# Substitutions in a minibinder against peptide deformylase

The target was bacterial peptide deformylase.

Target sequence: MRVIKYGNPILRMKAKRVEKVDHRIRQLVNEMIEIMRDEEGIGLAAPQVAESISLLVVDHSLIEEDGEPSAYLNPEILAAEGESVFEEGCLSIPDVREDVKRPEVISVRYEDIDGNIHEKKVDGLLARVLQHEIDHLNGILFVDRISPVKKKMIQKKLKQIAAEEREAMAQVA

Starting binder sequence: MRVPSDIIRLIREILKMYRANGSRDKKVRREVYKIIREIFKAYRNGSFDQRLEDEVLRKMKELLR

All structures and effects on binding described here came from a structure prediction model, so they are presumably reasonable estimates rather than measurements.

## Trial 1: R29D

Arg29, in the binder's second helix, formed a salt bridge with target Asp66. Reversing its charge left predicted affinity about the same, and the starting design remained the running best. Asp29 found no lasting partner and the binder shifted on the target, so the salt bridge appeared dispensable, although the shift may have compensated for it.

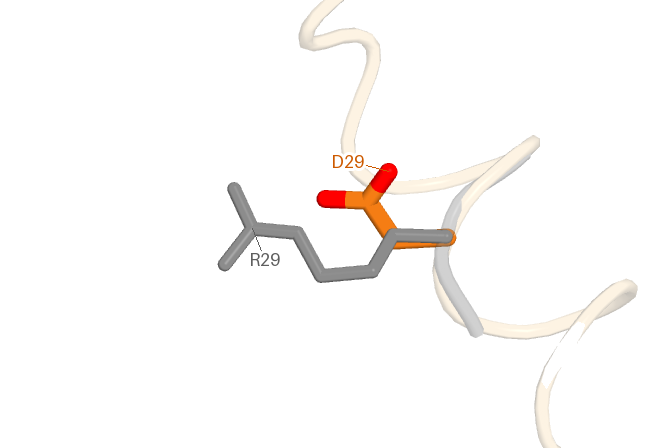
R29D, with the old binder laid onto the new pose, the old side chain gray and the new one orange; target residues, blue in close-ups, were too distant to draw. Here and below, any dashes link polar atoms that lie close in one sampled model; the discussion ignores those that don't recur across predictions.

## Trial 2: R29K, F40M and Y43N

In the second helix, Arg29 paired with target Asp66, Phe40 lay against target Phe86 and Leu125, and Tyr43 touched target Phe86 and hydrogen-bonded to Glu87 and Arg97. With all three replaced, the design underperformed in silico. The model could not place it reliably. Losing two aromatic rings near target Phe86 was a plausible cause, but no substitution could be singled out.

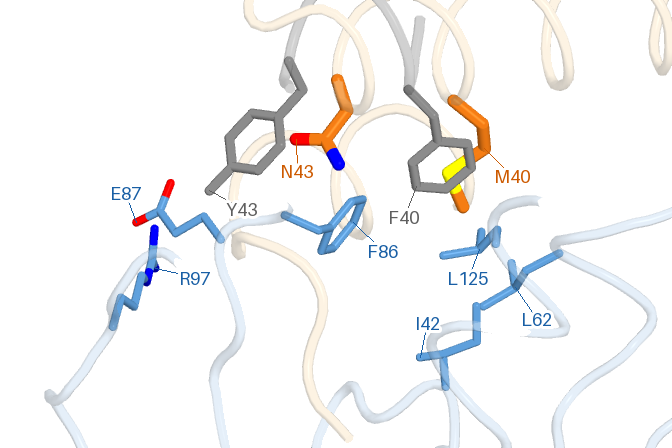
Y43N and F40M, with target Ile42, Leu62, Phe86, Glu87, Arg97 and Leu125.

## Trial 3: R2K, L15F and Y33D

Arg2, in the binder's N-terminal loop, contacted target Gly89, Leu91 and Arg97. Leu15 in the first helix grazed target Ser61 and Leu62, and Tyr33 in the second lay along target Ile63, Glu64 and Glu65. The variant performed about as well as the running best in silico and was not kept. Lys2 preserved the backbone hydrogen bonds. Asp33 lost contact, but Phe15 covered the stretch that Tyr33 had left, suggesting that one ring stood in for the other.

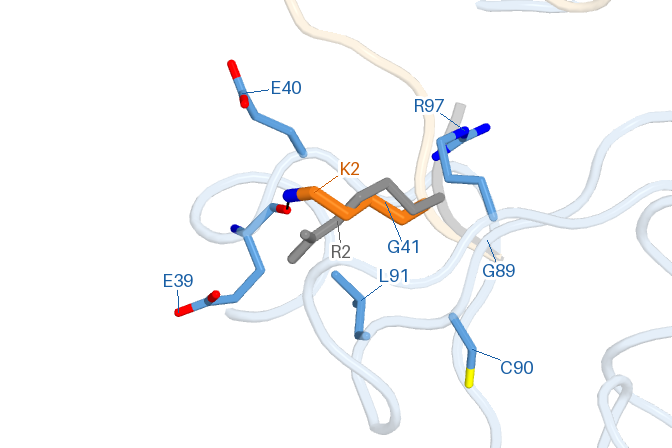
R2K, with target residues including Glu40, Gly89, Leu91 and Arg97.

## Trial 4: R2H, I11K and I36S

Binder Arg2 paired its backbone with target Gly89, while Ile11 and Ile36, one on each helix, only brushed target Leu62. Predicted affinity decreased with these substitutions. No dependable pose emerged, so contacts could not explain the result. Polar replacements for two isoleucines may have disturbed the packing between the helices.

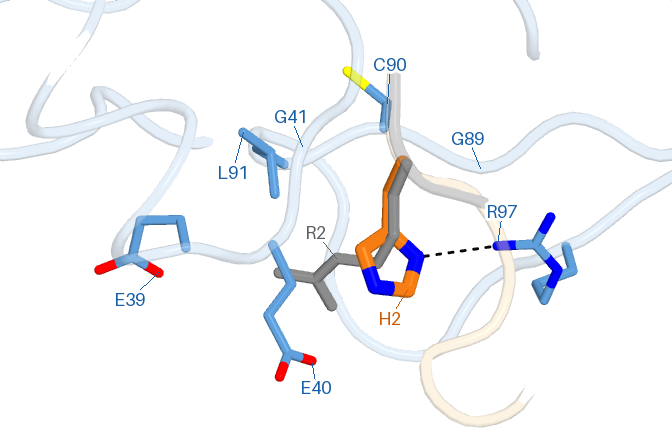
R2H, with target residues including Gly89, Cys90, Leu91 and Arg97.

## Trial 5: M1F

The binder's Met1 sat in a pocket formed by target Ile42, Phe86, Glu88, Arg128, Val129 and His132, its backbone hydrogen-bonded to Ile42, Gly43 and Glu133. With phenylalanine there, predicted affinity increased greatly, and this design became the running best.

Phe1 kept all those contacts and also reached target Leu125. The larger, more rigid side chain probably filled the pocket better without displacing the backbone. Elsewhere, binder Arg2 and Arg9 engaged target Glu40 and binder Ile8 met target Ile42, while binder Tyr43 lost its hydrogen bond to target Arg97.

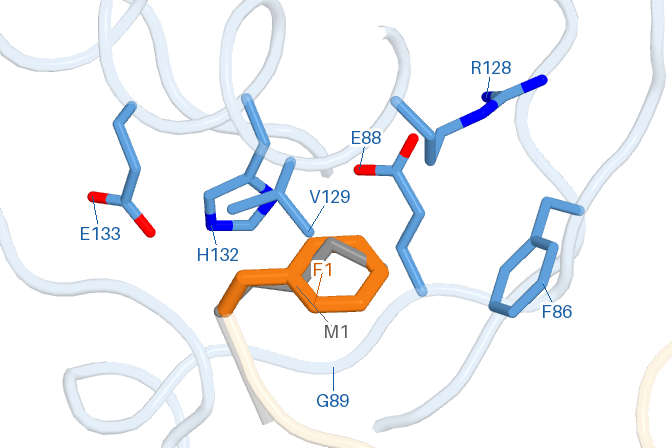
M1F, with target Phe86, Glu88, Gly89, Arg128, Val129, His132 and Glu133.

## Trial 6: R44N

Arg44, in the second helix, touched target Phe86 and formed a salt bridge with Glu104. The asparagine variant was a better predicted binder, and R44N was carried forward alongside M1F. Asn44 stayed against target Phe86 and hydrogen-bonded to the backbone of Val85 and Glu87. A short amide gripping the main chain may have suited this strand better than a long, flexible cation. The gain came despite the loss of salt bridges to target Glu104 and, from binder Arg2, to target Glu40.

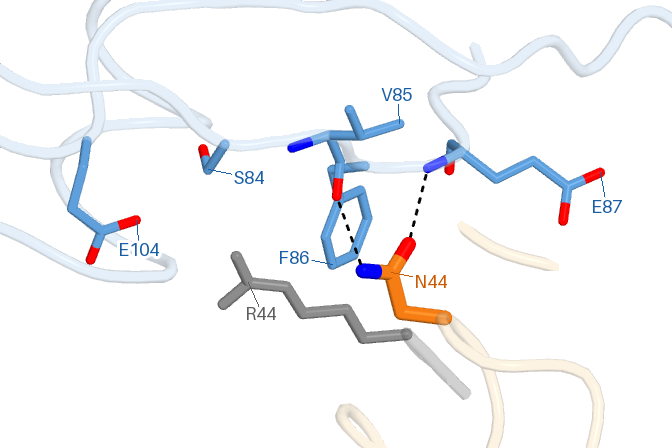
R44N, with target Ser84, Val85, Phe86, Glu87 and Glu104.

## Trial 7: V3L, R19K and Y43M

Val3 in the binder's loop rested on target Ile42 and Phe86, Arg19 in the first helix skimmed target Ser61, and binder Tyr43 contacted target Phe86 and Glu87. This combination underperformed the running best by a wide margin in silico.

Leu3 gained a backbone hydrogen bond with target Glu40 but left Phe86, Met43 lost target Glu87, and Phe1 no longer reached target Leu125. A bulkier residue at position 3 may have unseated the loop, though removing the tyrosine could have mattered as much.

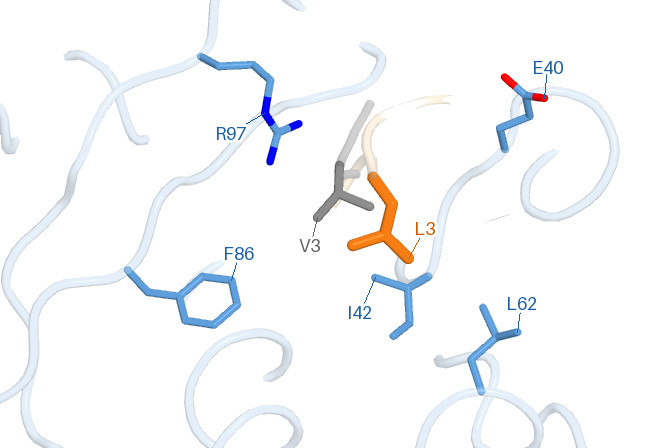
V3L, with target Glu40, Ile42, Leu62, Phe86 and Arg97.

## Trial 8: F40V

In the running best, binder Phe40 pressed against target Ile42 and Leu125. Shrinking it to valine sharply decreased predicted affinity. Val40 touched target Phe86 and Leu125 but no longer Ile42, and binder Arg9 came away from target Glu40. Hydrophobic character alone seemed insufficient, probably because spanning this patch beside the Phe1 pocket took a larger side chain.

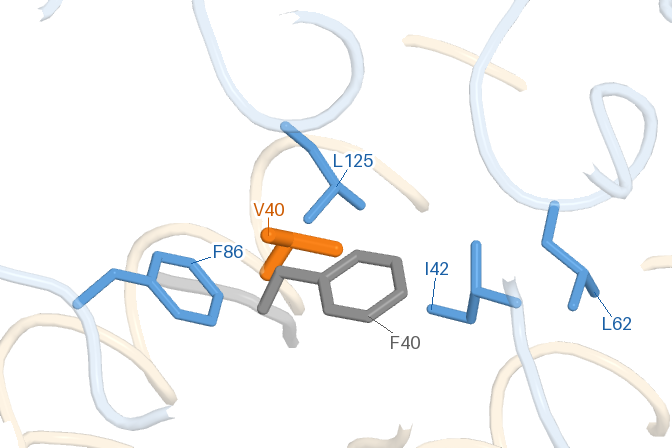
F40V, with target Ile42, Leu62, Phe86 and Leu125.

## Trial 9: I8Y

Ile8, in the first helix, leaned on target Glu40 and Ile42. Tyrosine made no appreciable difference to predicted affinity and was not adopted. Tyr8 kept target Glu40 and exchanged Ile42 for Leu62, which binder Leu15 now also touched, while binder Arg12 lost a hydrogen bond to the backbone of target Arg37. Gains and losses apparently balanced.

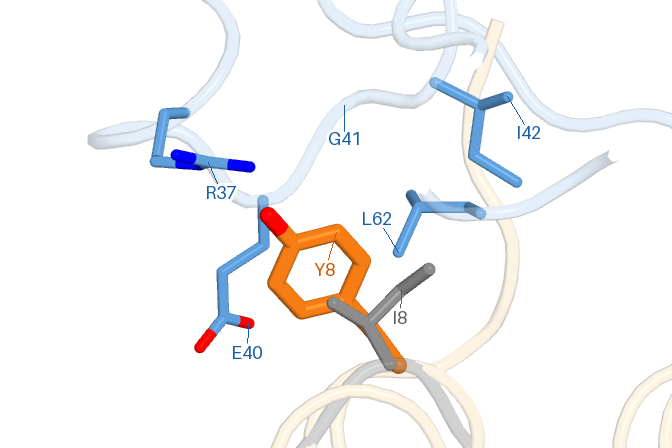
I8Y, with target Arg37, Glu40, Gly41, Ile42 and Leu62.

## Trial 10: F1L, P4I and N44I

Binder Phe1 occupied the pocket, Pro4 in the same loop lay against target Arg97, and Asn44 held the target backbone at Val85 and Glu87. Replacing all three gave a much poorer predicted binder, with no trustworthy pose. The variant removed both earlier beneficial residues and a proline that may have stiffened the loop, so the blame could not be apportioned.

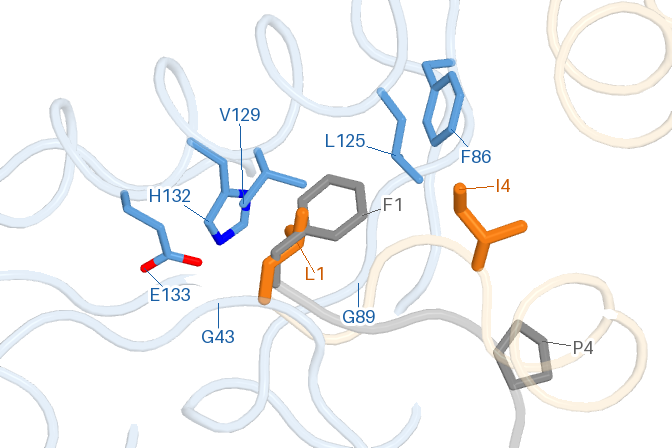
F1L and P4I, with target residues including Gly43, Phe86, Leu125, Val129 and His132.

## Trial 11: R2Q, S5K and K34A

Binder Arg2 contacted target Gly89, Cys90 and Leu91, Ser5 in the first helix hydrogen-bonded to target Glu40, and Lys34 in the second had no persistent partner. Predicted affinity was essentially unchanged, so the running best stood. Gln2 retained the backbone pairing with target Gly89, Lys5 rested on target Glu40 without the hydrogen bond, and Ala34 stayed off the interface. Position 2 seemed to contribute mainly through its backbone.

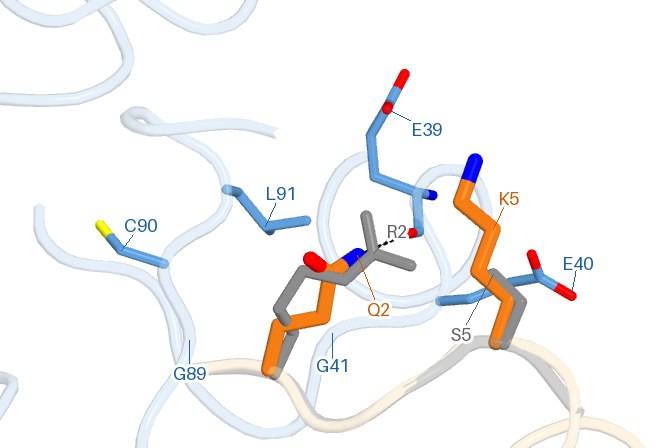
R2Q and S5K, with target Glu39, Glu40, Gly41, Gly89, Cys90 and Leu91.

## Trial 12: V3L, I11V and R29P

Binder Val3 touched target Ile42 and Phe86, Ile11 lay at the edge of target Leu62, and Arg29 now formed salt bridges with target Glu65 and Asp66. The triple substitution decreased predicted affinity steeply.

Leu3 kept only target Phe86, Val11 remained peripheral, and Pro29 touched target Glu65 without the salt bridges. As in trial 7, Phe1 lost target Leu125, which strengthened the suspicion that Leu3 displaced the loop. However, V3L was never tested alone, and proline could also have distorted the second helix.

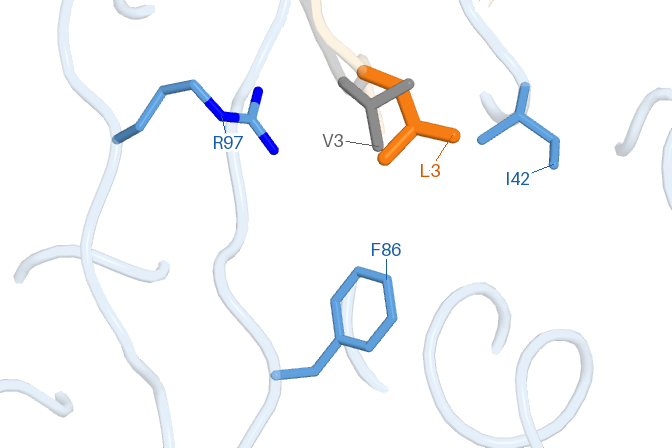
V3L, with target Ile42, Phe86 and Arg97.

## Trial 13: F1A

Binder Phe1 was surrounded by target Ile42, Phe86, Glu88, Leu125, Arg128, Val129 and His132. Cut back to alanine, it yielded a far poorer predicted binder. The model no longer settled on a pose. Since alanine offered the same backbone groups, filling the pocket with a side chain was probably what anchored the N-terminus.

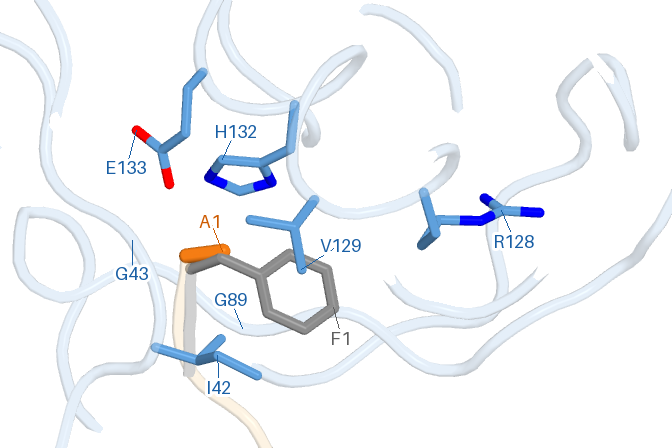
F1A, with target Ile42, Gly43, Gly89, Arg128, Val129, His132 and Glu133.

## Trial 14: R2Q, K26Q and R29L

Binder Arg2 lay along target Gly89, Cys90 and Leu91. In the second helix, Lys26 made no stable contact and Arg29 paired with target Glu65 and Asp66. The variant outperformed the running best in silico, and all three substitutions were carried forward.

Gln2 preserved the loop's contacts, Gln26 hydrogen-bonded to target Asp66, and binder Leu29 and Arg30 both rested against target Glu65. Because R2Q had also appeared in the neutral trial 11, the new fit along this acidic loop was the likelier source of the gain, though no variant isolated it.

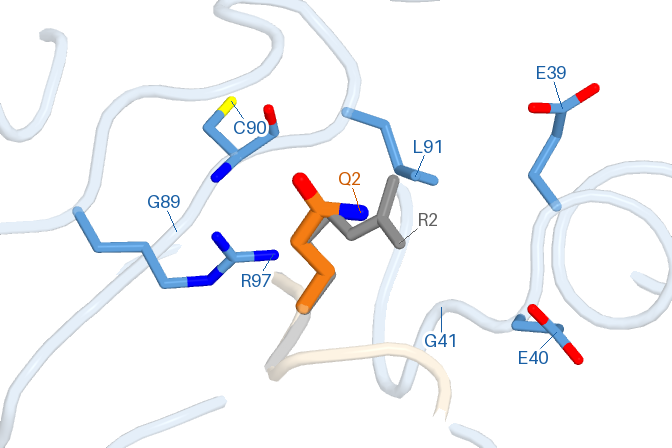
R2Q, with target residues including Glu40, Gly89, Cys90 and Leu91.

## Trial 15: Y33R

Binder Tyr33 covered target Ser61, Ile63, Glu64 and Glu65 and hydrogen-bonded to the Ser61 backbone. Arginine in its place caused a large decrease in predicted affinity. Arg33 formed a salt bridge with target Glu65 but gave up the rest of the stretch, and binder Arg30 lost its contact there. An exposed charge pair seemingly could not replace broad aromatic packing. Tyr33 had been expendable in trial 3, but Phe15 had then covered much the same surface.

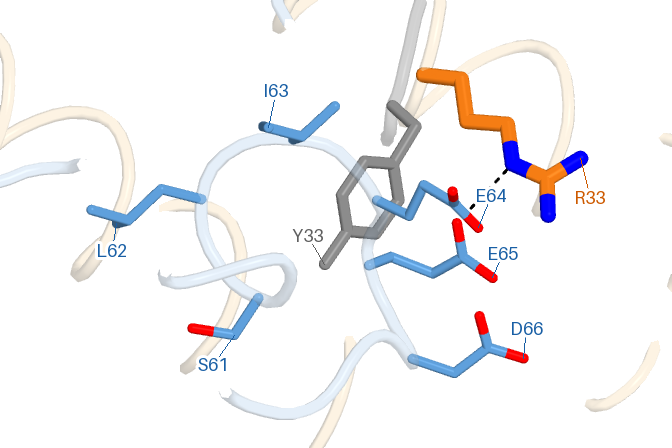
Y33R, with target Ser61, Leu62, Ile63, Glu64, Glu65 and Asp66.

## Trial 16: I8A

Binder Ile8 sat against target Glu40 and Ile42. The alanine variant underperformed severely in silico. Ala8 made no lasting contact and the pose moved: despite new hydrogen bonds elsewhere, binder Val3 left target Ile42 and Phe86, and binder Pro4 left target Arg97. Given that tyrosine had been tolerated, position 8 probably needed bulk more than a particular shape.

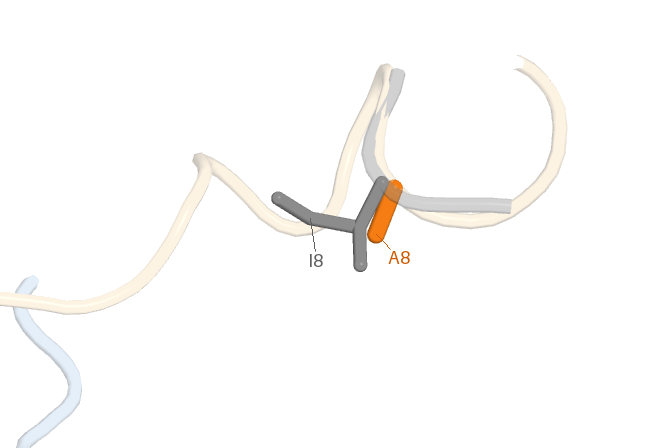
I8A, with the old binder laid onto the new pose and no target residue near enough to draw.

## The design with M1F, R2Q, K26Q, R29L and R44N

The overall best came from trial 14. It was a far better predicted binder than the starting design, and its interface was modelled with confidence.

Final sequence: FQVPSDIIRLIREILKMYRANGSRDQKVLREVYKIIREIFKAYNNGSFDQRLEDEVLRKMKELLR

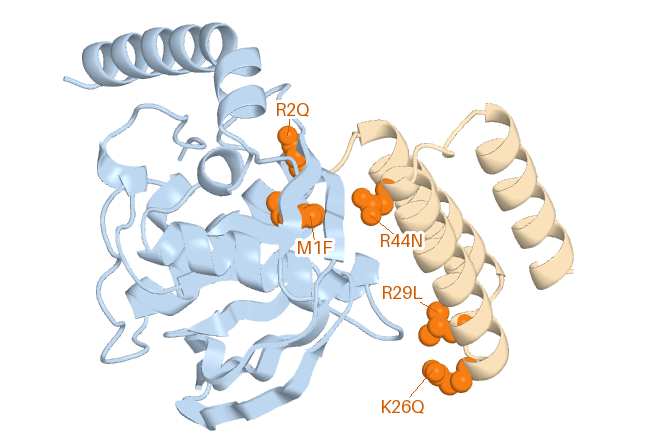
The whole final complex, with the target pale blue, the binder pale orange and side chains that differ from the start as orange spheres.

## What the predictions favored

Above all, the predictions favored a large hydrophobic residue at binder position 1, in the pocket lined by target Ile42, Phe86, Leu125, Val129 and His132. Phenylalanine did best among those tried. Backbone hydrogen bonds to target Ile42, Gly43, Gly89 and Glu133 held the loop, and binder position 2 accepted arginine, lysine or glutamine.

Around this anchor, they favored a bulky residue at binder position 8, phenylalanine at 40 and asparagine at 44, against the backbone of target Val85 and Glu87. The target stretch from Ile63 to Glu65 appeared to want an aromatic ring, supplied by binder Tyr33 or perhaps Phe15. Neutral Gln26 and Leu29 suited the adjoining acidic surface as part of a combined change, and salt bridges to target Glu65, Asp66 and Glu104 were dispensable.

The predictions argued against small side chains at binder positions 1, 8 and 40, and against trading Tyr33 for a charge with no replacement ring. Leucine at 3, proline at 29, polar residues at 11 and 36, and loss of Pro4 or Tyr43 also looked risky, although each was seen only alongside other substitutions.